# Minibinder edits against the copper chaperone PCu(A)C

The target is the copper chaperone PCu(A)C from Alphaproteobacteria.

Target sequence: MMRTLALALFTLVSVAACSQPASVEVKDVWTRATIGEAKQAAVFMTLTSPAGDRLVRASTTVAERTDLMTMETKDGQMSMSYVDGIDVPANQTVSLDPSGLHVWLAGVERPLTAGETFPLELTFEKAGDVRVEVHVVAPTASPPHASMGM

Starting minibinder: QEEKKQREEIQKQINELKGPEYMVIMMELKKAGMEKEIEELENPRTPEEFEKALENAIKYIRENYPDSKGMKEFEEYLKEFLEDFKKAVKKQ

Predicted structure:
């Protein structure tokens, strides 16, 4: 009885002490379908990381260049600026949405069509490489912070 | 002072509605040779002037690119942007 209880207690403590490894949950990954002859796109998503992490790079075969960027106002006009990385504080939700942070794609030679998906590789400092699918939504769709990535 | 406030409201609504996608709009207008429409969009003093600038851009695309599928989609995109902008400003 006491041997079995002690073993079970150690097992429970070991499971509790073996917290999940560094991980990131990436949800609602979307971009808008190509308008005109555009060769650029912005990708949006929602990030959470229980232990905290930092997104430092993105890549995709769909684009020649990817950059992490944010929106700013310069001389009364909207513009974008590069960021070196995007912090994902522990147990906080970070939204990449049209008002701020985003993944910028340049040199997108093929038009992106509503309803398709394409792979995007995200590189995090702790979690490493995480592959996600970007959902392409209709060009006239309402801009969402919507969870469905319409 | 009042002009500054209205210019700030215009930029706020553009950012909330489009964000980085507004940069795509401006790049496409430039590629289409629409420098006049770009200048109008960049220099509105009131929300109504921005709305008119969008209407002018939409008209230009419709009249000068009637046979381009991509430009027809761009026209529809701008029409929806204009409608959304009007709604957003009126809710102020």
């Amino acid at each position: 009885m006491m041997r079995t209880l002690a073993l079970a207690l150690f097992t429970l403590v070991s499971v509790a002490a073996c917290s999940q490894p560094a991980s990131v949950e990436v949800k609602d990954v979307w971009t808008r379908a190509t308008i005109g002859e555009a060769k650029q796109a912005a990708v949006f998503m929602t990030l959470t990381s229980p232990a905290g992490d930092r997104l430092v790079r993105a890549s995709t075969t769909v684009a020649e260049r990817t950059d992490l960027m944010t929106m700013e106002t310069k001389d009364g006009q909207m513009s974008m600026s590069y960021v070196d990385g995007i912090d994902v504080p522990a147990n906080q939700t970070v939204s990449l949405d049209p008002s701020g942070l985003h993944v910028w794609l340049a040199g997108v030679e093929r038009p992106l069509t509503a309803g398709e998906t394409f792979p995007l590789e995200l590189t995090f400092e702790k979690a490493g490489d995480v592959r996600v699918e970007v959902h392409v939504v209709a060009p006239t769709a309402s801009p969402p912070h919507a969870s469905m990535g319409m | 002072q009042e002009e500054k406030k209205q210019r700030e409201e215009i930029q706020k609504q553009i950012n909330e509605l489009k964000g980085p996608e507004y940069m795509v709009i401006m790049m496409e207008l430039k590629k289409a040779g629409m420098e006049k429409e770009i200048e109008e969009l960049e220099n509105p003093r009131t929300p109504e002037e921005f709305e008119k600038a969008l209407e002018n851009a939409i008209k230009y695309i419709r009249e000068n690119y009637p046979d381009s599928k991509g430009m027809k989609e761009f026209e529809e995109y701008l029409k929806e942007f204009l409608e959304d902008f009007k709604k957003a400003v009126k809710k102020q």

Every structure here is modelled, and every verdict on binding is a prediction drawn from a computed interface, with nothing measured.

## Helices 2 and 5, facing the target's Arg32 and Ile35

Round 1 combines L17M, E21I and F74R. The binder's Leu17 has no regular partner, its Glu21 forms a salt bridge with target Arg32, and its Phe74 rests on target Ile35. By the model, the variant is far less likely to bind, and no reliable pose emerges. Removing a charge pair and putting a charge against a hydrophobic side chain could both hurt, but the edits can't be separated.

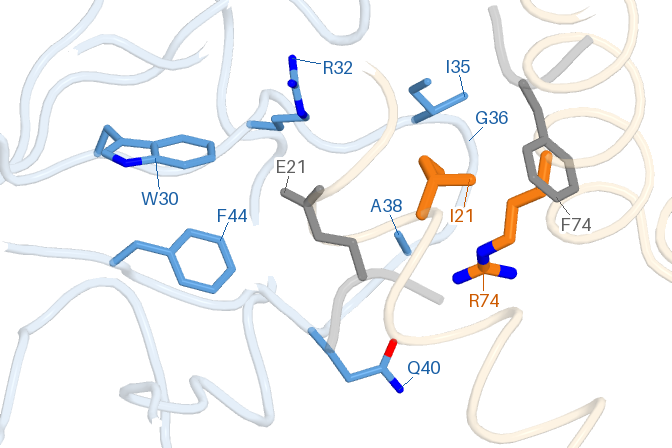
F74R and E21I near target Arg32 and Ile35, with old side chains gray, new ones orange and target residues blue. Throughout, dashed lines are the polar contacts of just the one model drawn; the description keeps to bonds found in a majority of the models.

Round 2 tries G19E and E28D. Gly19, in the loop before helix 2, grazes target Met71, Met78 and Pro98, while Glu28 hydrogen-bonds to the backbone of target Glu37 and Ala38. The pair is far inferior by the score, and its placement is uncertain. Glutamate may crowd the loop, or the shorter aspartate may fall short of that backbone.

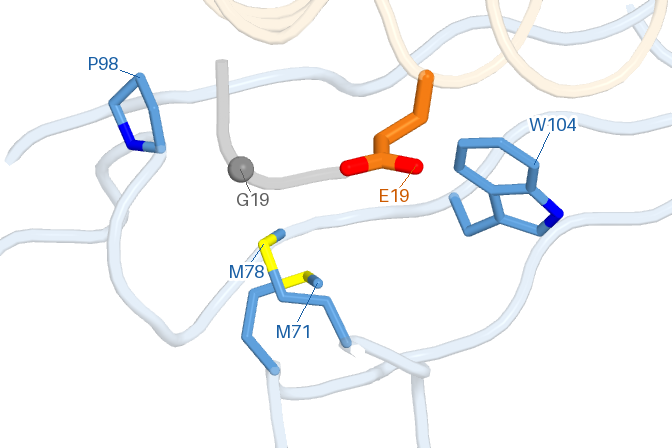
G19E overlaid on the earlier pose, with target Met71, Met78, Pro98 and Trp104.

Round 3 makes E80D, shortening a helix 5 residue that leans on target Thr140. The score is essentially unchanged, so the starting sequence remains the working design. Asp80 still reaches Thr140, which suggests either acid fits, though the binder's Gln11 loses a hydrogen bond to the backbone of target Met78.

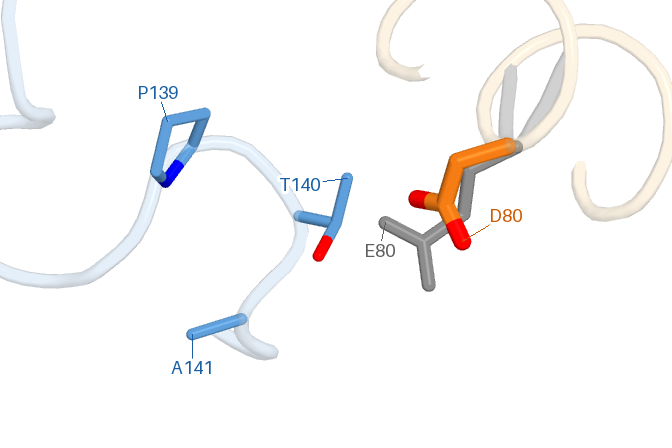
E80D beside target Pro139, Thr140 and Ala141.

Round 4 pairs Y22F with F74Y. Tyr22 lies against target Met78, and Phe74 against target Ile35. This variant is more likely to bind, by the model, and becomes the working design. Phe22 keeps Met78, while Tyr74 keeps Ile35, adds Gly36 and hydrogen-bonds to the backbone of Glu37. Nearby, the binder's Ile25 gains target Ile35 and its Met27 loses target Gln40, among other shifts. The new hydroxyl is an appealing explanation, but neither edit is tested alone.

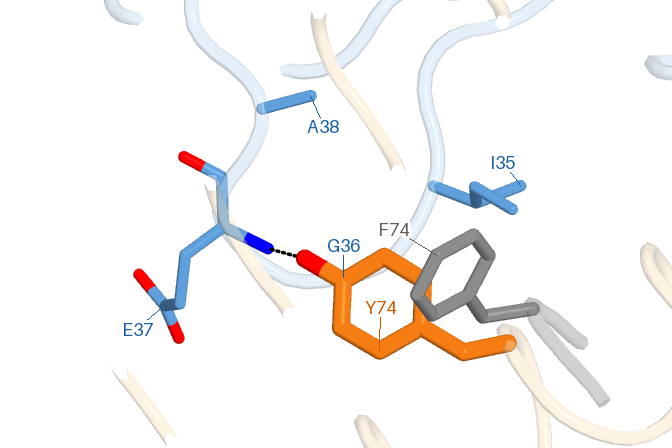
F74Y against the target loop from Ile35 to Ala38.

Round 5 is E21Q alone. Glu21 pairs with target Arg32 and also touches Phe44. By the score the result is far inferior, with no trustworthy pose. Glutamine has nearly the same shape but no charge, so in this background the negative charge seems important.

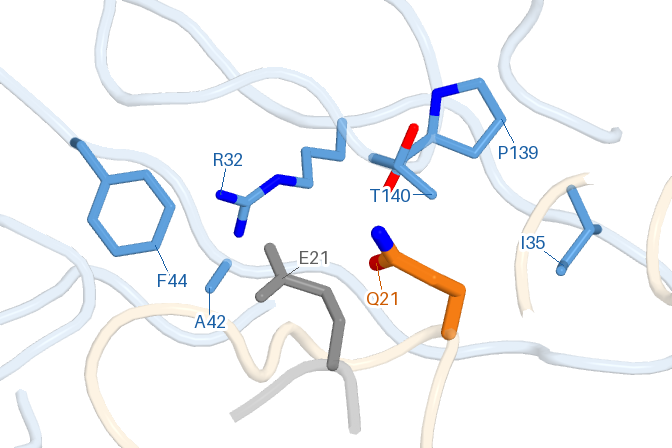
E21Q overlaid on the earlier pose, with target Arg32, Ile35 and Phe44.

Round 6 brings G19V, I25V and Y74H. Gly19 skims the target near Met71, Ile25 touches target Ile35, and Tyr74 holds the Ile35 to Glu37 loop. The model rates binding far less likely and cannot place the binder with confidence. Two smaller side chains could leave Ile35 poorly covered, and valine could strain a turn suited to glycine.

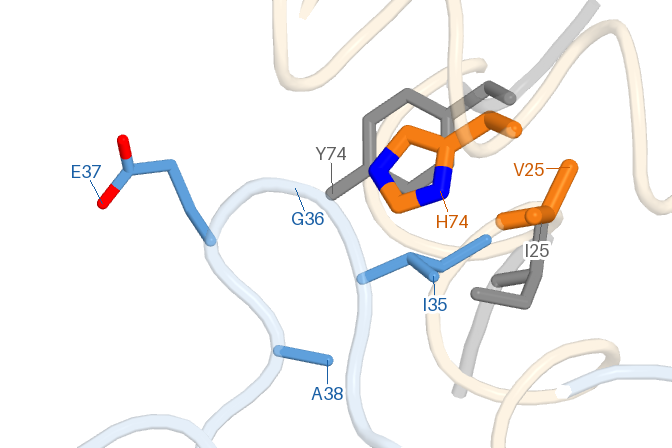
Y74H and I25V overlaid on the earlier pose, with target Ile35 through Ala38.

## Helices 4 and 5 at the edge of the interface

In round 7, D84Q replaces an aspartate that only brushes target Thr140. The variant comes out far inferior by the score and has no dependable pose. So faint a contact doesn't explain the drop.

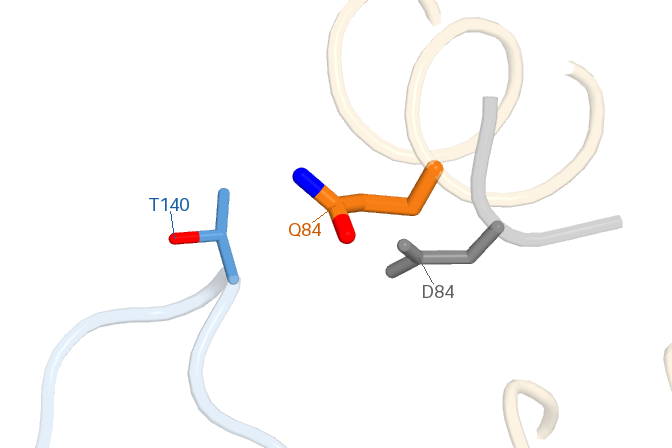
D84Q near target Thr140.

Round 8 tests A57I in helix 4, where alanine makes no lasting contact with the target. Binding becomes far less likely, by the model, and the pose is unresolved. The contacts offer no reason, though a bulky branched residue might disturb the binder's own helix packing.

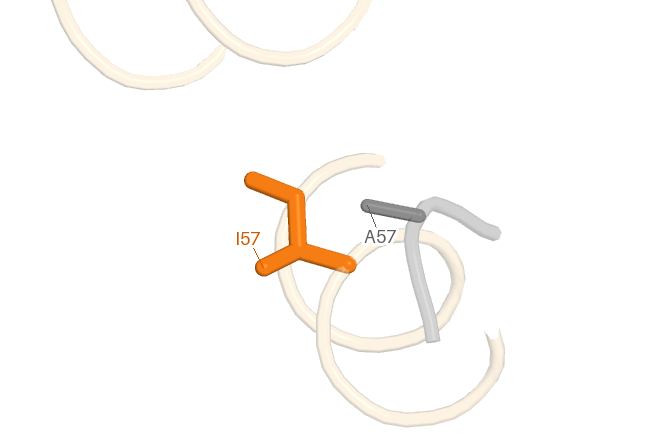
A57I, with no target residue close enough to draw.

## Helix 1 by the target's Met78, and the helix 5 contacts

Round 9 introduces three tyrosines: N15Y, E73Y and E80Y. Asn15 touches target Ser99. Glu73 touches target Ile35 and hydrogen-bonds to the Gly36 backbone, and Glu80 hydrogen-bonds to Thr140. The score marks the trio as far inferior, and no convincing complex forms. The rings may be too bulky or may break those hydrogen bonds, with no single edit clearly responsible.

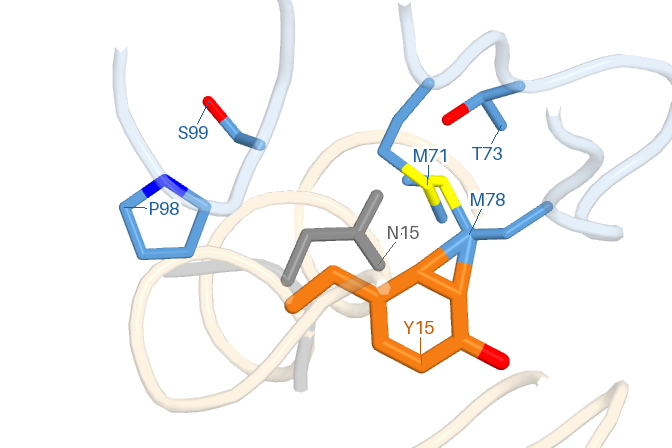
N15Y near target Met71, Met78, Pro98 and Ser99.

Round 10 makes I14K, where isoleucine sits against target Met78. According to the model this is far less likely to bind, with no secure placement. A charged lysine is probably a poor partner for the greasy methionine side chain.

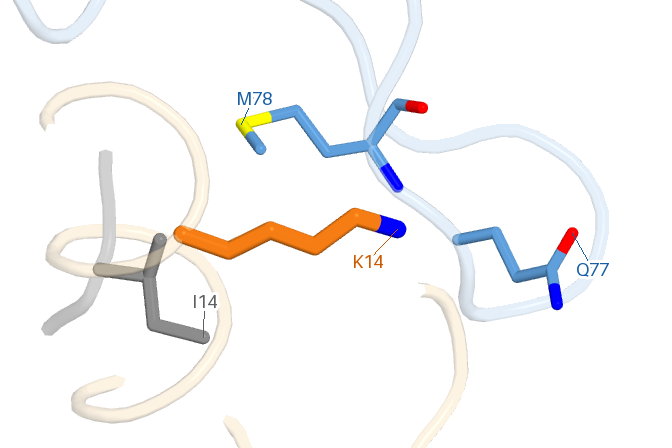
I14K overlaid on the earlier pose, with target Gln77 and Met78.

Round 11 combines I14V, E16K and Y74R. Ile14 contacts target Met78, Glu16 lightly touches target Pro98, Ser99 and Pro143, and Tyr74 lies along the target's Ile35 loop. The combination is far inferior by the score, leaving the pose in doubt. Valine offers Met78 less surface and arginine removes the ring from Ile35, though the charge reversal at position 16 could also contribute.

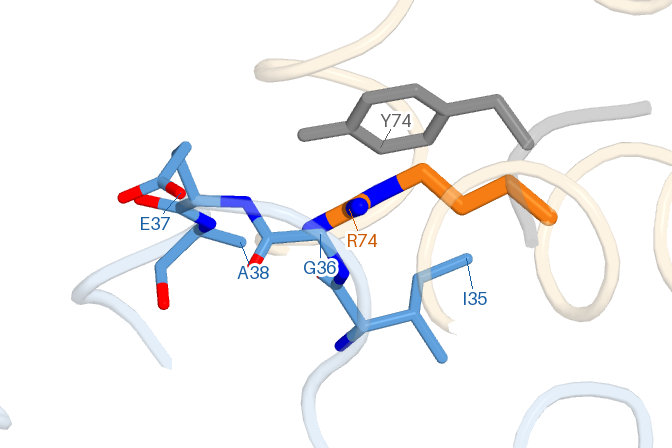
Y74R overlaid on the earlier pose, with target Ile35 through Ala38.

Round 12 is N15M, at an asparagine whose only steady partner is target Ser99. By the model, the variant is far more likely to bind, and it takes over as the working design. Met15 keeps Ser99 and reaches target Met71 and Met78, while the binder's Gln11 gains contacts with target Gly76 and Gln77. A long, flexible, nonpolar side chain probably settles between the two methionines in a way asparagine cannot.

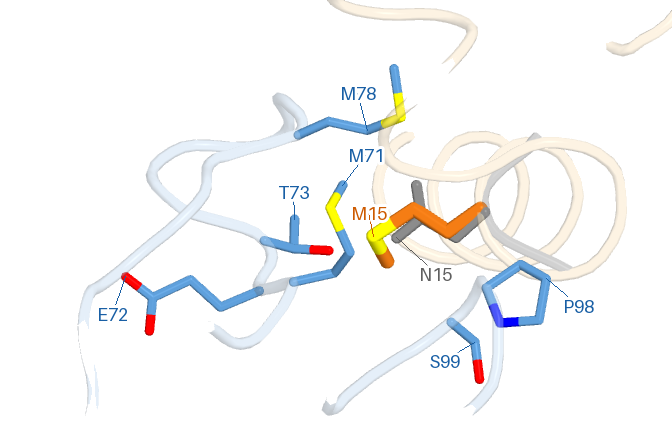
N15M among target Met71, Met78, Pro98 and Ser99.

Round 13 tries L17M with E73L. Leu17 now hydrogen-bonds through its backbone to target Arg32, and Glu73 still engages target Ile35 and Gly36. The variant proves far inferior by the score and yields no credible pose. Methionine could keep a backbone bond, whereas a leucine side chain cannot hydrogen-bond to Gly36. That casts suspicion on E73L without isolating it.

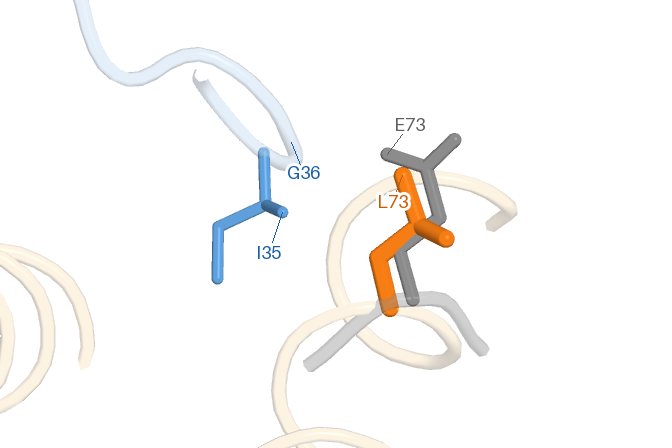
E73L beside target Ile35 and Gly36.

## The junction of helices 1 and 2

Round 14 makes K18L. Lys18 touches target Thr140 and hydrogen-bonds to its backbone. Its own backbone bonds to target Arg32, which leaves two positive charges close together. The model finds the variant far less likely to bind. Leu18 retains only the backbone bond to Arg32, and the binder's Gln11 and Val24 lose contacts too. Leucine relieves the repulsion, but a purely nonpolar residue may be ill suited to this polar spot.

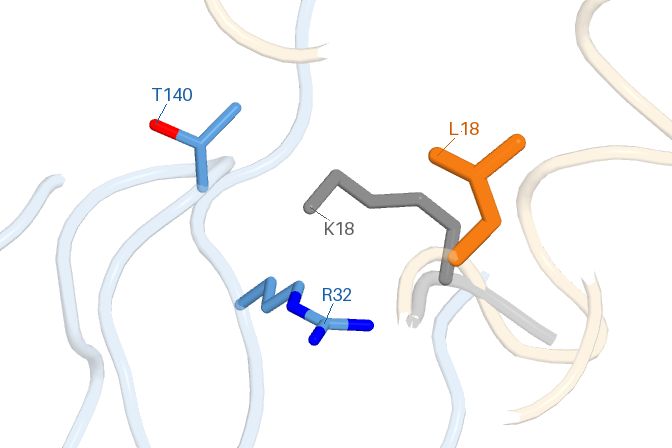
K18L between target Arg32 and Thr140.

Round 15 tests G19Y, where glycine just skirts target Met71 and Pro98. The outcome is far inferior by the score, without a settled pose. All three replacements of Gly19 have fared badly, this one on its own, which suggests the turn needs glycine's small size or backbone freedom.

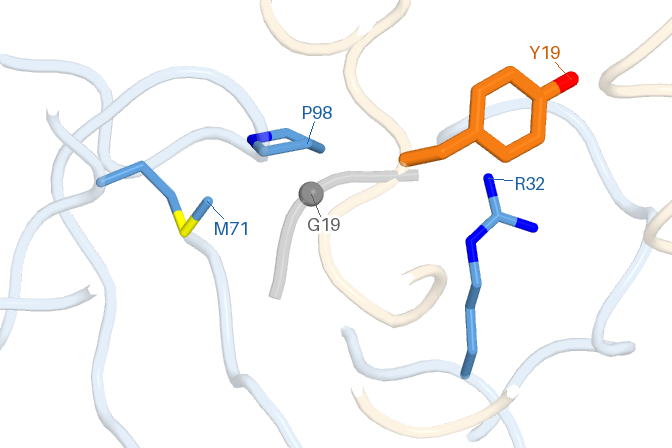
G19Y near target Arg32, Met71 and Pro98.

Round 16 makes M23S. The binder's Met23 spans target Met71, Met78, Ser79 and Met80. Binding is far less likely, by the model. Ser23 holds none of those contacts, and the binder's Gln11, Glu21 and Tyr77 each lose one. Serine is presumably too short and polar to cover this methionine-rich patch.

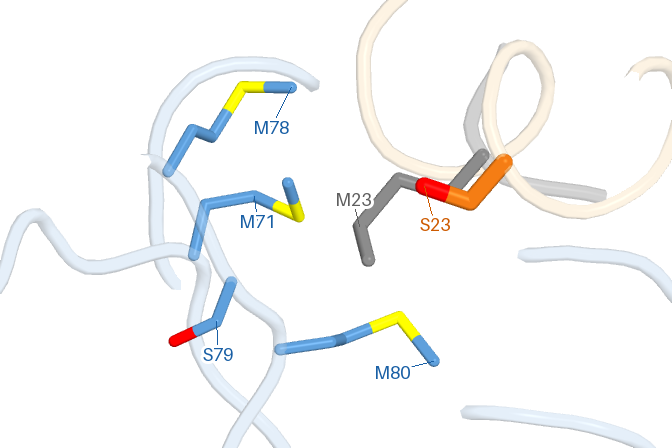
M23S facing target Met71, Met78, Ser79 and Met80.

Round 17 combines K18Q, E21Q and E35D. Lys18 sits by target Arg32 and Thr140, Glu21 makes the salt bridge with Arg32, and the binder's Glu35 in helix 3 has no regular partner. The variant is superior by the score and becomes the working design. Gln18 only grazes Arg32 and Pro98, Gln21 rests against Arg32 without a salt bridge, and Asp35 stays out of contact.

E21Q alone fared very poorly in round 5, so context matters. Glu21 may have been offsetting the repulsion between Lys18 and Arg32, making it dispensable once position 18 is neutral and still polar. However, Met15 and Asp35 are also new since that round, so this remains an inference.

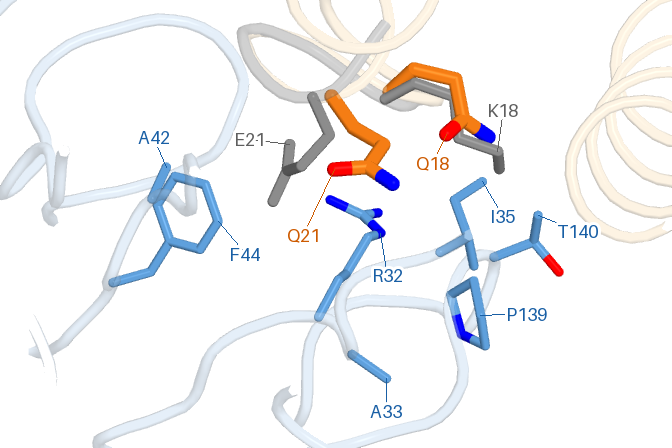
K18Q and E21Q around target Arg32, Phe44 and Thr140.

## What this target wants

The best design overall carries N15M, K18Q, E21Q, Y22F, E35D and F74Y. It has a confidently modelled interface and is far more likely than the start to bind, by the model.

Final sequence: QEEKKQREEIQKQIMELQGPQFMVIMMELKKAGMDKEIEELENPRTPEEFEKALENAIKYIRENYPDSKGMKEYEEYLKEFLEDFKKAVKKQ

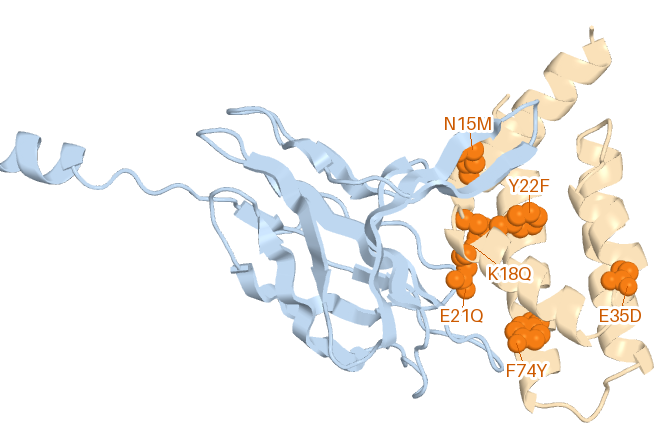
The final complex, with the target pale blue, the binder pale orange and the changed side chains as orange spheres.

The predictions favor nonpolar cover for the target's Met71 and Met78 patch: keep the binder's Ile14, Met15, Phe22 and Met23. Met15 is the clearest gain from a single edit. Binder Pro20 nestles among target Ala42, Phe44, Met71, Pro98, His102 and Trp104, with Val24 also on Trp104. Both look central, though neither is varied.

At the target's Ile35 loop, the favored arrangement mixes hydrophobic contact from binder Ile25, Tyr74 and Tyr77 with hydrogen bonds from Glu73 and Tyr74 to the loop's backbone. Facing target Thr140, position 80 accepts glutamate or aspartate. Near target Arg32, treat positions 18 and 21 as a pair, with two glutamines in the best design.

The predictions argue against charge at position 14, a small polar residue at 23, leucine at 18, replacing Gly19, and neutralizing Glu21 by itself next to Lys18. Sparse contact doesn't make a position free to change, as A57I and D84Q show.